# Editing a two-helix minibinder against phosphoglycolate phosphatase

The starting design is a 63-residue minibinder, two helices joined by an aspartate-rich loop, with no well-defined position on its target. That target is a phosphoglycolate phosphatase from Bacillales. Every structure and outcome described here is a model's prediction, not an experimental result.

Target sequence: MHILWDFDGTLFDTYPVYTEIMYEVMEERVSKEEILNHLKLSFSHTIKHFSLREQQLNRIFTKERDLHPSHMKPFPFVEAILKLAEVNVIMTHKPRIEVLPILEYYDWMHYFAEIVAGGDGYPSKPNPESYKYLHDKYKLDLVIGDREIDILPGRHIGLRTCLFQNHAPGADLYVNDYEELYTQLISEGGGRV

Starting design: MDLDEWLFEAREERLFRLMLRLFLALIQLSDDDDDDDFIWRFLDGFRYFFREFMRRARARMEE

Computed backbone of the complex, before any changes:
Amino acid sequence: MHILWDFDGTLFDTYPVYTEIMYEVMEERVSKEEILNHLKLSFSHTIKHFSLREQQLNRIFTKERDLHPSHMKPFPFVEAILKLAEVNVIMTHKPRIEVLPILEYYDWMHYFAEIVAGGDGYPSKPNPESYKYLHDKYKLDLVIGDREIDILPGRHIGLRTCLFQNHAPGADLYVNDYEELYTQLISEGGGRV
Amino acid sequence: MDLDEWLFEAREERLFRLMLRLFLALIQLSDDDDDDDFIWRFLDGFRYFFREFMRRARARMEE
């Protein structure tokens, strides 16, 4: 099993951390649910949508500077999937400088054969170029992400897709937790002919 | 903290504020259109680089 992973909201439950910071900076005047919905589009979109100003951005960046990798927790049971897979790779818009410290803190660097990060020079999702590169090199079987934009490139190149905690149409698999996915993958491997 | 360290911190703070103003100006000029994905990715990545810049400046002052 060769798996391509998104990072935020897929491997690591990072959105609650960013949502809390925004919630505090906006004086609790906007619900966490509304903030999260915009953050899943992008940070820059969120800033523009809520008309945040320089002083608020200063507070956001200061709070983000003070974050420790331990604040970014992996989703329960996801490590079991990493161990089950023969090859894992990451494709994320998150900059490498933010990805590596988190993986190092959890001692997860060894699970990943390659990481394509923000700033590596590939066009953004849903452009399939980064996925094609990784597929050509590692012969991927499955793409896992939490957003439609994560799975569309995988579908484009004919890979099986899984949406995590997201009901948007167009994926081959839908799971709300990784224990459910693990059980399904083991069942498929054990009955294969 | 001595005077030289204070002047270094004040200069870094001015650079930070200048970068925030540039970041805000770029956001206001950008459309929410998907066709500008490179611009939005650059803007989103910018905050991570800037946090690292400020972290290094803070660590240097604590030496």

Each design is made from, and compared with, the best one so far, called the parent sequence.

## Design 1: L15E

Binder Leu15, in helix 1, becomes glutamate. Without a reliable pose, its partners are unknown. L15E yields a looser predicted binder and is dropped. The variant cannot be placed reliably either, so contacts offer no explanation.

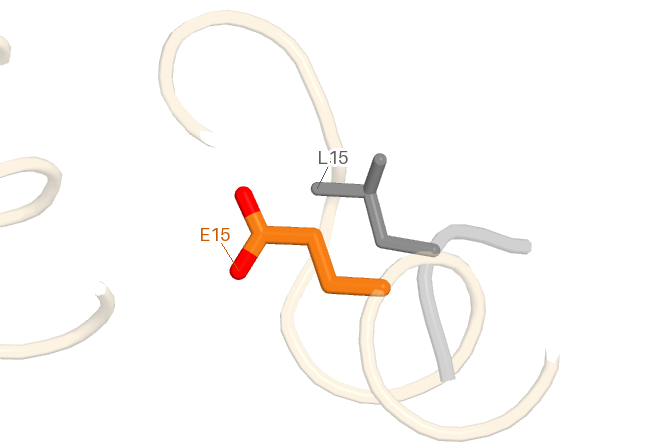
L15E, with the old side chain gray and the new one orange; target residues are blue in close-ups, but none is near enough to appear here. Dashes in these pictures mark polar contacts in a single prediction; the description keeps to bonds found in a majority of the models.

## Design 2: I27D

Further along helix 1, binder Ile27, also without known partners, becomes aspartate. Against the parent sequence, I27D is predicted to leave a poorer binder, so isoleucine stays. The pose remains uncertain, and a cost from trading nonpolar surface for charge is only a guess.

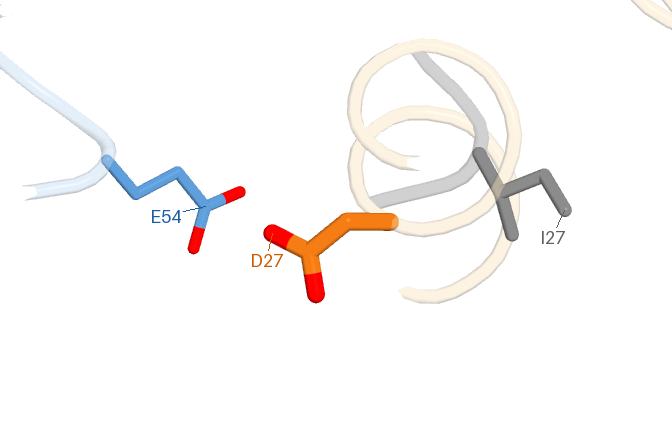
I27D, shown with target Glu54.

## Design 3: Q28M and R51H

Binder Gln28 in helix 1 becomes methionine, and Arg51 in helix 2 becomes histidine. Neither has assignable contacts. Relative to the parent sequence, the pair makes the predicted interaction neither appreciably stronger nor weaker. No clear pose emerges, and neither edit is kept.

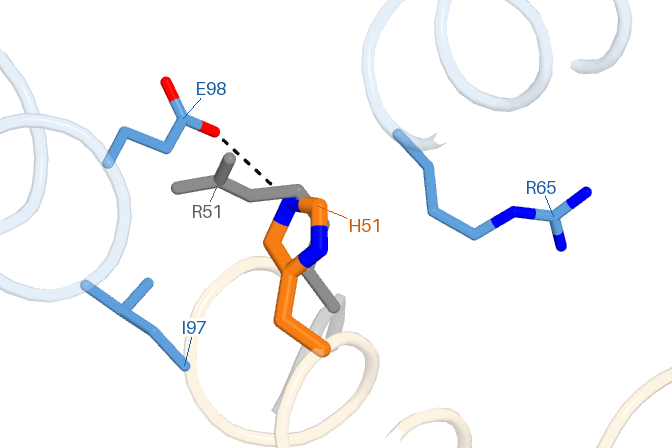
R51H, shown with target Arg65, Ile97 and Glu98.

## Design 4: D44V and R51H

R51H now comes with valine in place of binder Asp44, also in helix 2 and also without known partners. Against the parent sequence, the variant roughly ties on predicted affinity. Its placement stays unresolved, and both edits are set aside.

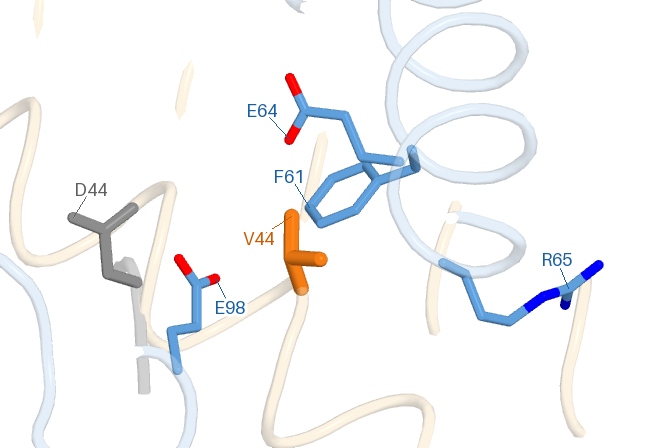
D44V, shown with target Phe61, Glu64, Arg65 and Glu98.

## Design 5: G45E and R51L

In helix 2 of the still unplaced binder, Gly45 becomes glutamate and Arg51 becomes leucine. Benchmarked against the parent sequence, the variant ranks higher for predicted binding, and both edits are carried forward.

The binder now has a defined pose. Its Leu51 rests against target Phe61 and Glu64, while its Glu45 has no consistent partner. Leucine may suit the aromatic ring, and replacing flexible glycine may steady the helix, but the edits arrive together, so neither can take sole credit.

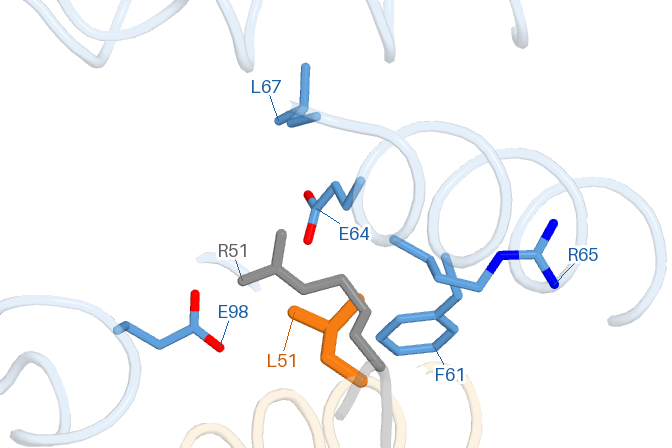
R51L, shown with target Phe61, Glu64, Arg65, Leu67 and Glu98.

## Design 6: L51H

Binder Leu51, lying against target Phe61 and Glu64, becomes histidine. This binder is predicted to underperform the parent sequence, so leucine stays. The pose becomes uncertain even with binder Glu45 present, suggesting that this patch prefers an aliphatic side chain to a polar ring.

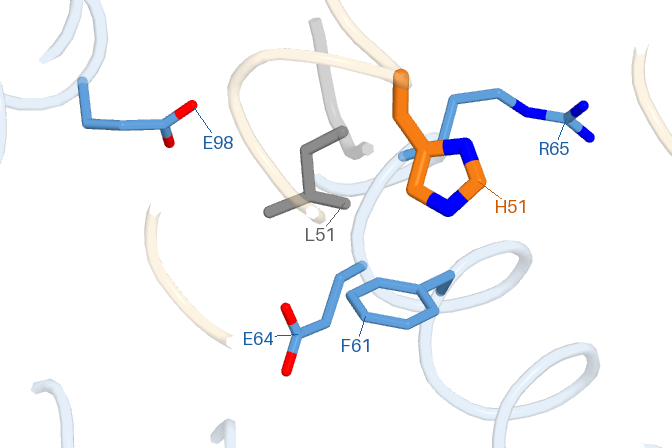
L51H, shown with target Phe61, Glu64, Arg65 and Glu98.

## Design 7: L43D

Binder Leu43, in helix 2, only grazes target Ser44 and is changed to aspartate. L43D yields a looser predicted binder and is dropped.

The aspartate contacts target Phe43 and Ser44, hydrogen bonding to both backbones and to the serine side chain. Elsewhere, binder Asp44 trades its hydrogen bonds with target Ser44 for one with His93, binder Arg47 meets target Tyr18, and binder Ile27 loses its backbone bond to target Lys48. The new bonds probably fail to repay those lost and the cost of stripping water from a carboxylate.

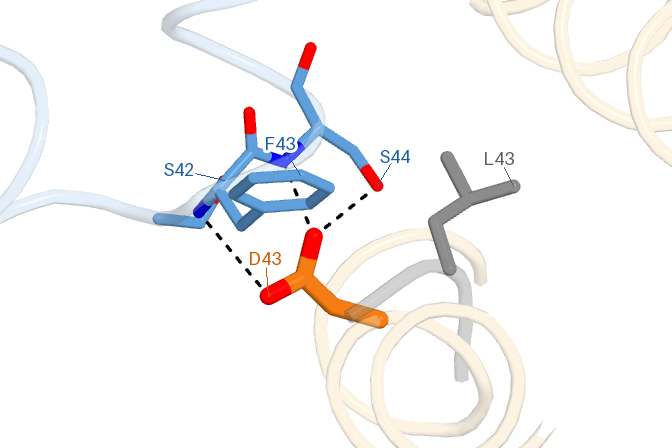
L43D, shown with target Ser42, Phe43 and Ser44.

## Design 8: F50N

Binder Phe50, in helix 2, sits against target Phe61 and becomes asparagine. F50N is predicted to leave a poorer binder than the parent sequence and is not kept. The variant has no dependable pose, plausibly because a small polar amide covers the target's ring poorly.

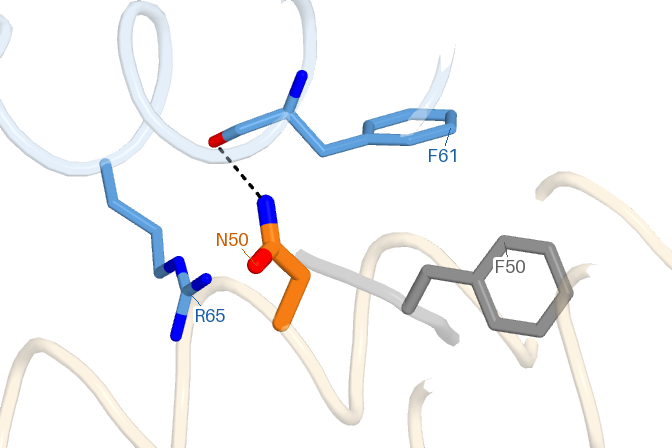
F50N, shown with target Phe61 and Arg65.

## Design 9: F53I

Binder Phe53, a helix 2 residue with no persistent target contact, becomes isoleucine. F53I makes the predicted interaction stronger and joins the parent sequence.

The isoleucine has no regular target partner either. Binder Trp40 and Asp44 gain contacts with target Ser42, while binder Phe23 leaves target Phe43 and binder Ile27 loses its backbone bond to target Lys48. The benefit seems indirect, perhaps through how the helices fit together, but the contacts do not establish this.

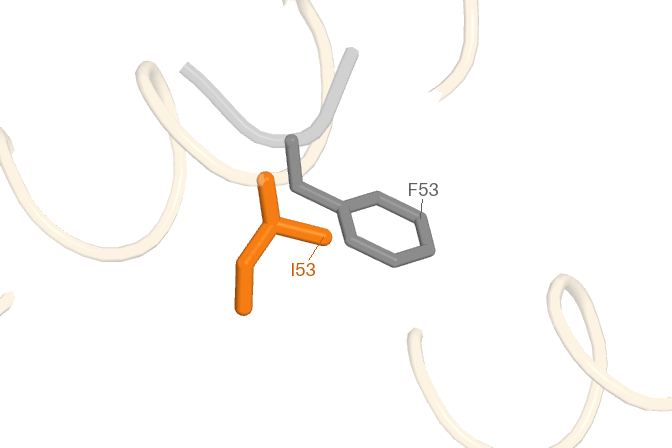
F53I, with no target residue close enough to draw.

## Design 10: L51H

Histidine again replaces binder Leu51, which now touches target Phe61, Glu64 and Arg65. Against the parent sequence, the variant loses heavily on predicted affinity and is discarded. Once more the pose is unresolved, reinforcing the inference that nonpolar packing matters here.

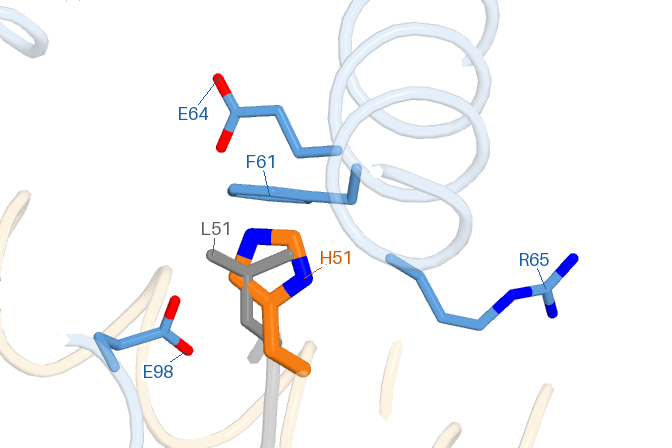
L51H, shown with target Phe61, Glu64, Arg65 and Glu98.

## Design 11: R41W

Binder Arg41, in helix 2, hydrogen bonds to the backbone of target Lys125 and becomes tryptophan. The R41W variant ranks below the parent sequence for predicted binding, so arginine stays.

The tryptophan merely brushes target His93, Gly119 and Ser124. Binder Phe23 regains target Phe43, but binder Trp40 loses target Ser42 and Lys48, and binder Asp44 loses its bond to that serine. The ring apparently gives up a polar contact without finding a snug fit.

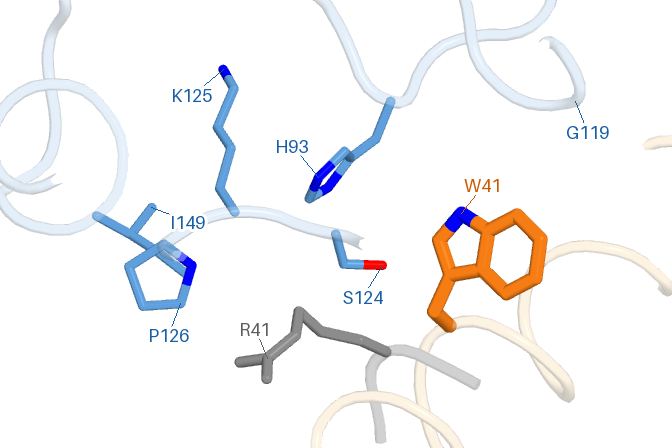
R41W, shown with target His93, Gly119, Ser124 and Lys125 among its neighbours.

## Design 12: Q28K

Binder Gln28, whose backbone hydrogen bonds to target Lys48, becomes lysine. This binder is predicted to underperform the parent sequence by a wide margin and is dropped.

The new lysine finds no lasting partner, and the pose shifts. Salt bridges form from binder Glu13 to target Arg65 and from binder Asp36 and Asp37 to target Lys48. Meanwhile, binder Leu20, Phe23 and Leu24 come away from target Glu54, Leu57 and Arg53, respectively. Repulsion between the two lysines may drive the shift, and the salt bridges seem a poor exchange for the packing.

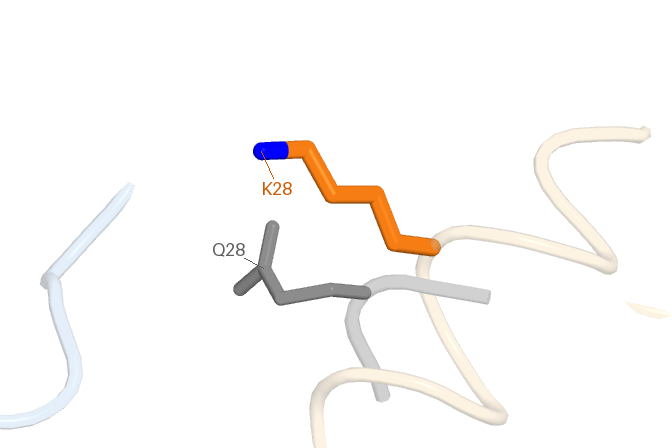
Q28K, with no target residue close enough to draw.

## Design 13: F50H

Binder Phe50, still against target Phe61, becomes histidine. F50H yields a much looser predicted binder and is not kept. No reliable pose remains. As with asparagine, polarity is the likely problem, and keeping a ring is not enough.

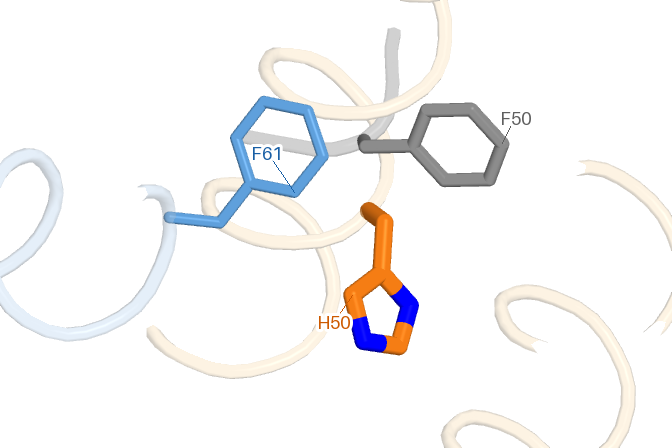
F50H, shown with target Phe61.

## Design 14: F23T

Binder Phe23, in helix 1, leans on target Leu57 and becomes threonine. F23T is predicted to leave a far poorer binder than the parent sequence, so phenylalanine stays. The variant cannot be placed with confidence. Threonine probably offers the leucine too little nonpolar surface, and it is also less favorable in helices.

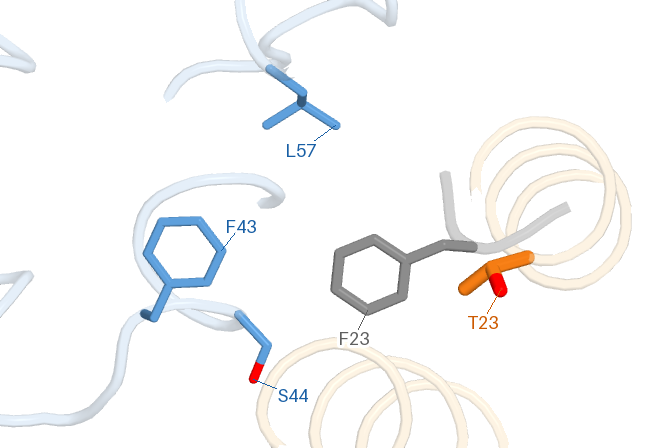
F23T, shown with target Phe43, Ser44 and Leu57.

## Design 15: L24I

Binder Leu24, in helix 1, contacts target Arg53, Glu54 and Leu57 and becomes isoleucine. L24I leaves the predicted interaction about as strong as before and is not adopted. Isoleucine touches the same residues, although binder Arg21 loses its salt bridge to target Glu54. The site seems to accept either isomer.

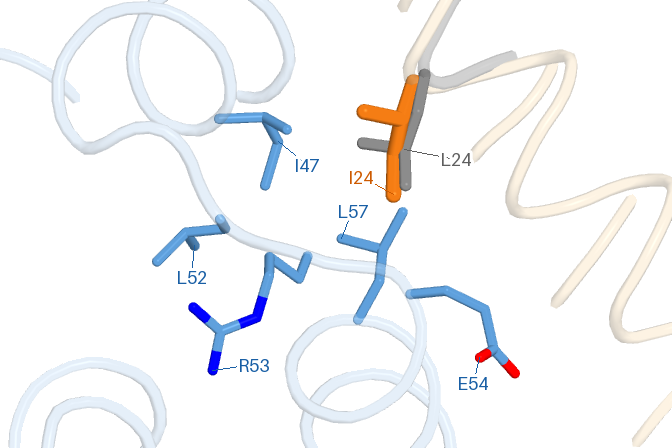
L24I, shown with target Ile47, Leu52, Arg53, Glu54 and Leu57.

## Design 16: F50I

Binder Phe50, beside target Phe61, becomes isoleucine. Against the parent sequence, the F50I variant wins on predicted affinity and is carried forward.

Isoleucine keeps the contact with target Phe61. Binder Phe16 gains target Asn58 and Phe61, and binder Phe23 regains target Phe43, while binder Leu20, Leu24 and Ile27 lose target Glu54, Arg53 and Ser44, respectively. Unlike asparagine or histidine, isoleucine is nonpolar, and its smaller size compared with phenylalanine may let helix 1 settle more favorably.

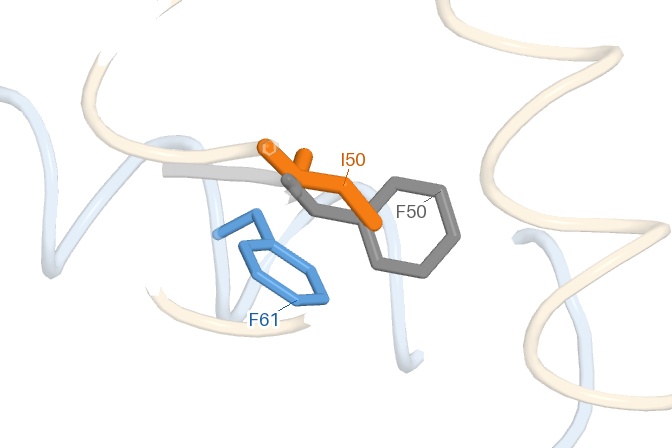
F50I, shown with target Phe61.

## The final design

Design 16 is the best overall, carrying G45E, F50I, R51L and F53I. It ranks far above the start for predicted binding, and its interface is modelled with moderate confidence.

Final sequence: MDLDEWLFEAREERLFRLMLRLFLALIQLSDDDDDDDFIWRFLDEFRYFILEIMRRARARMEE

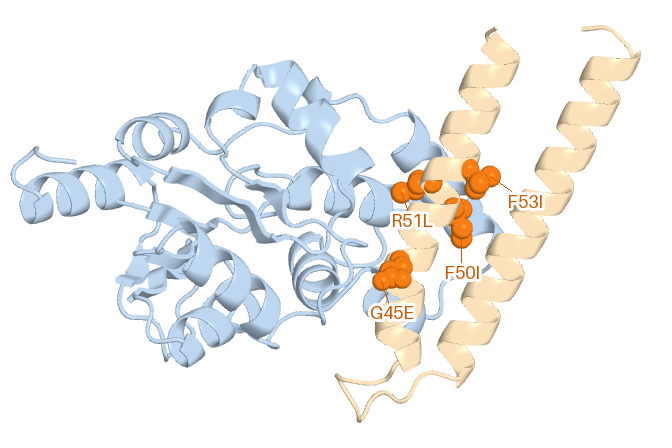
The final complex, with the target pale blue, the binder pale orange and side chains that differ from the start as orange spheres.

## What this target wants from a binder

The predictions favor nonpolar cover for target Phe43, Leu57 and Phe61. Binder Phe16, Leu20, Phe23 and Leu24 supply it from helix 1, and Ile50, Leu51 and Met54 from helix 2. Among the residues tried, position 23 does best with phenylalanine, 50 with isoleucine and 51 with leucine, while 24 accepts leucine or isoleucine. Away from the target, position 53 favors isoleucine over phenylalanine.

Complementary charges surround this patch. Binder Arg21, Asp32, Arg47, Arg55 and Arg58 pair with target Glu54, Lys48, Glu64, Glu98 and Asp66, respectively, although none of these binder positions is edited to test its worth.

The predictions disfavor polar replacements at binder positions 23, 50 and 51, acidic ones at 15, 27 and 43, lysine at 28 and tryptophan at 41. They do not reward extra hydrogen bonds or salt bridges automatically, so weigh each new contact against those it displaces.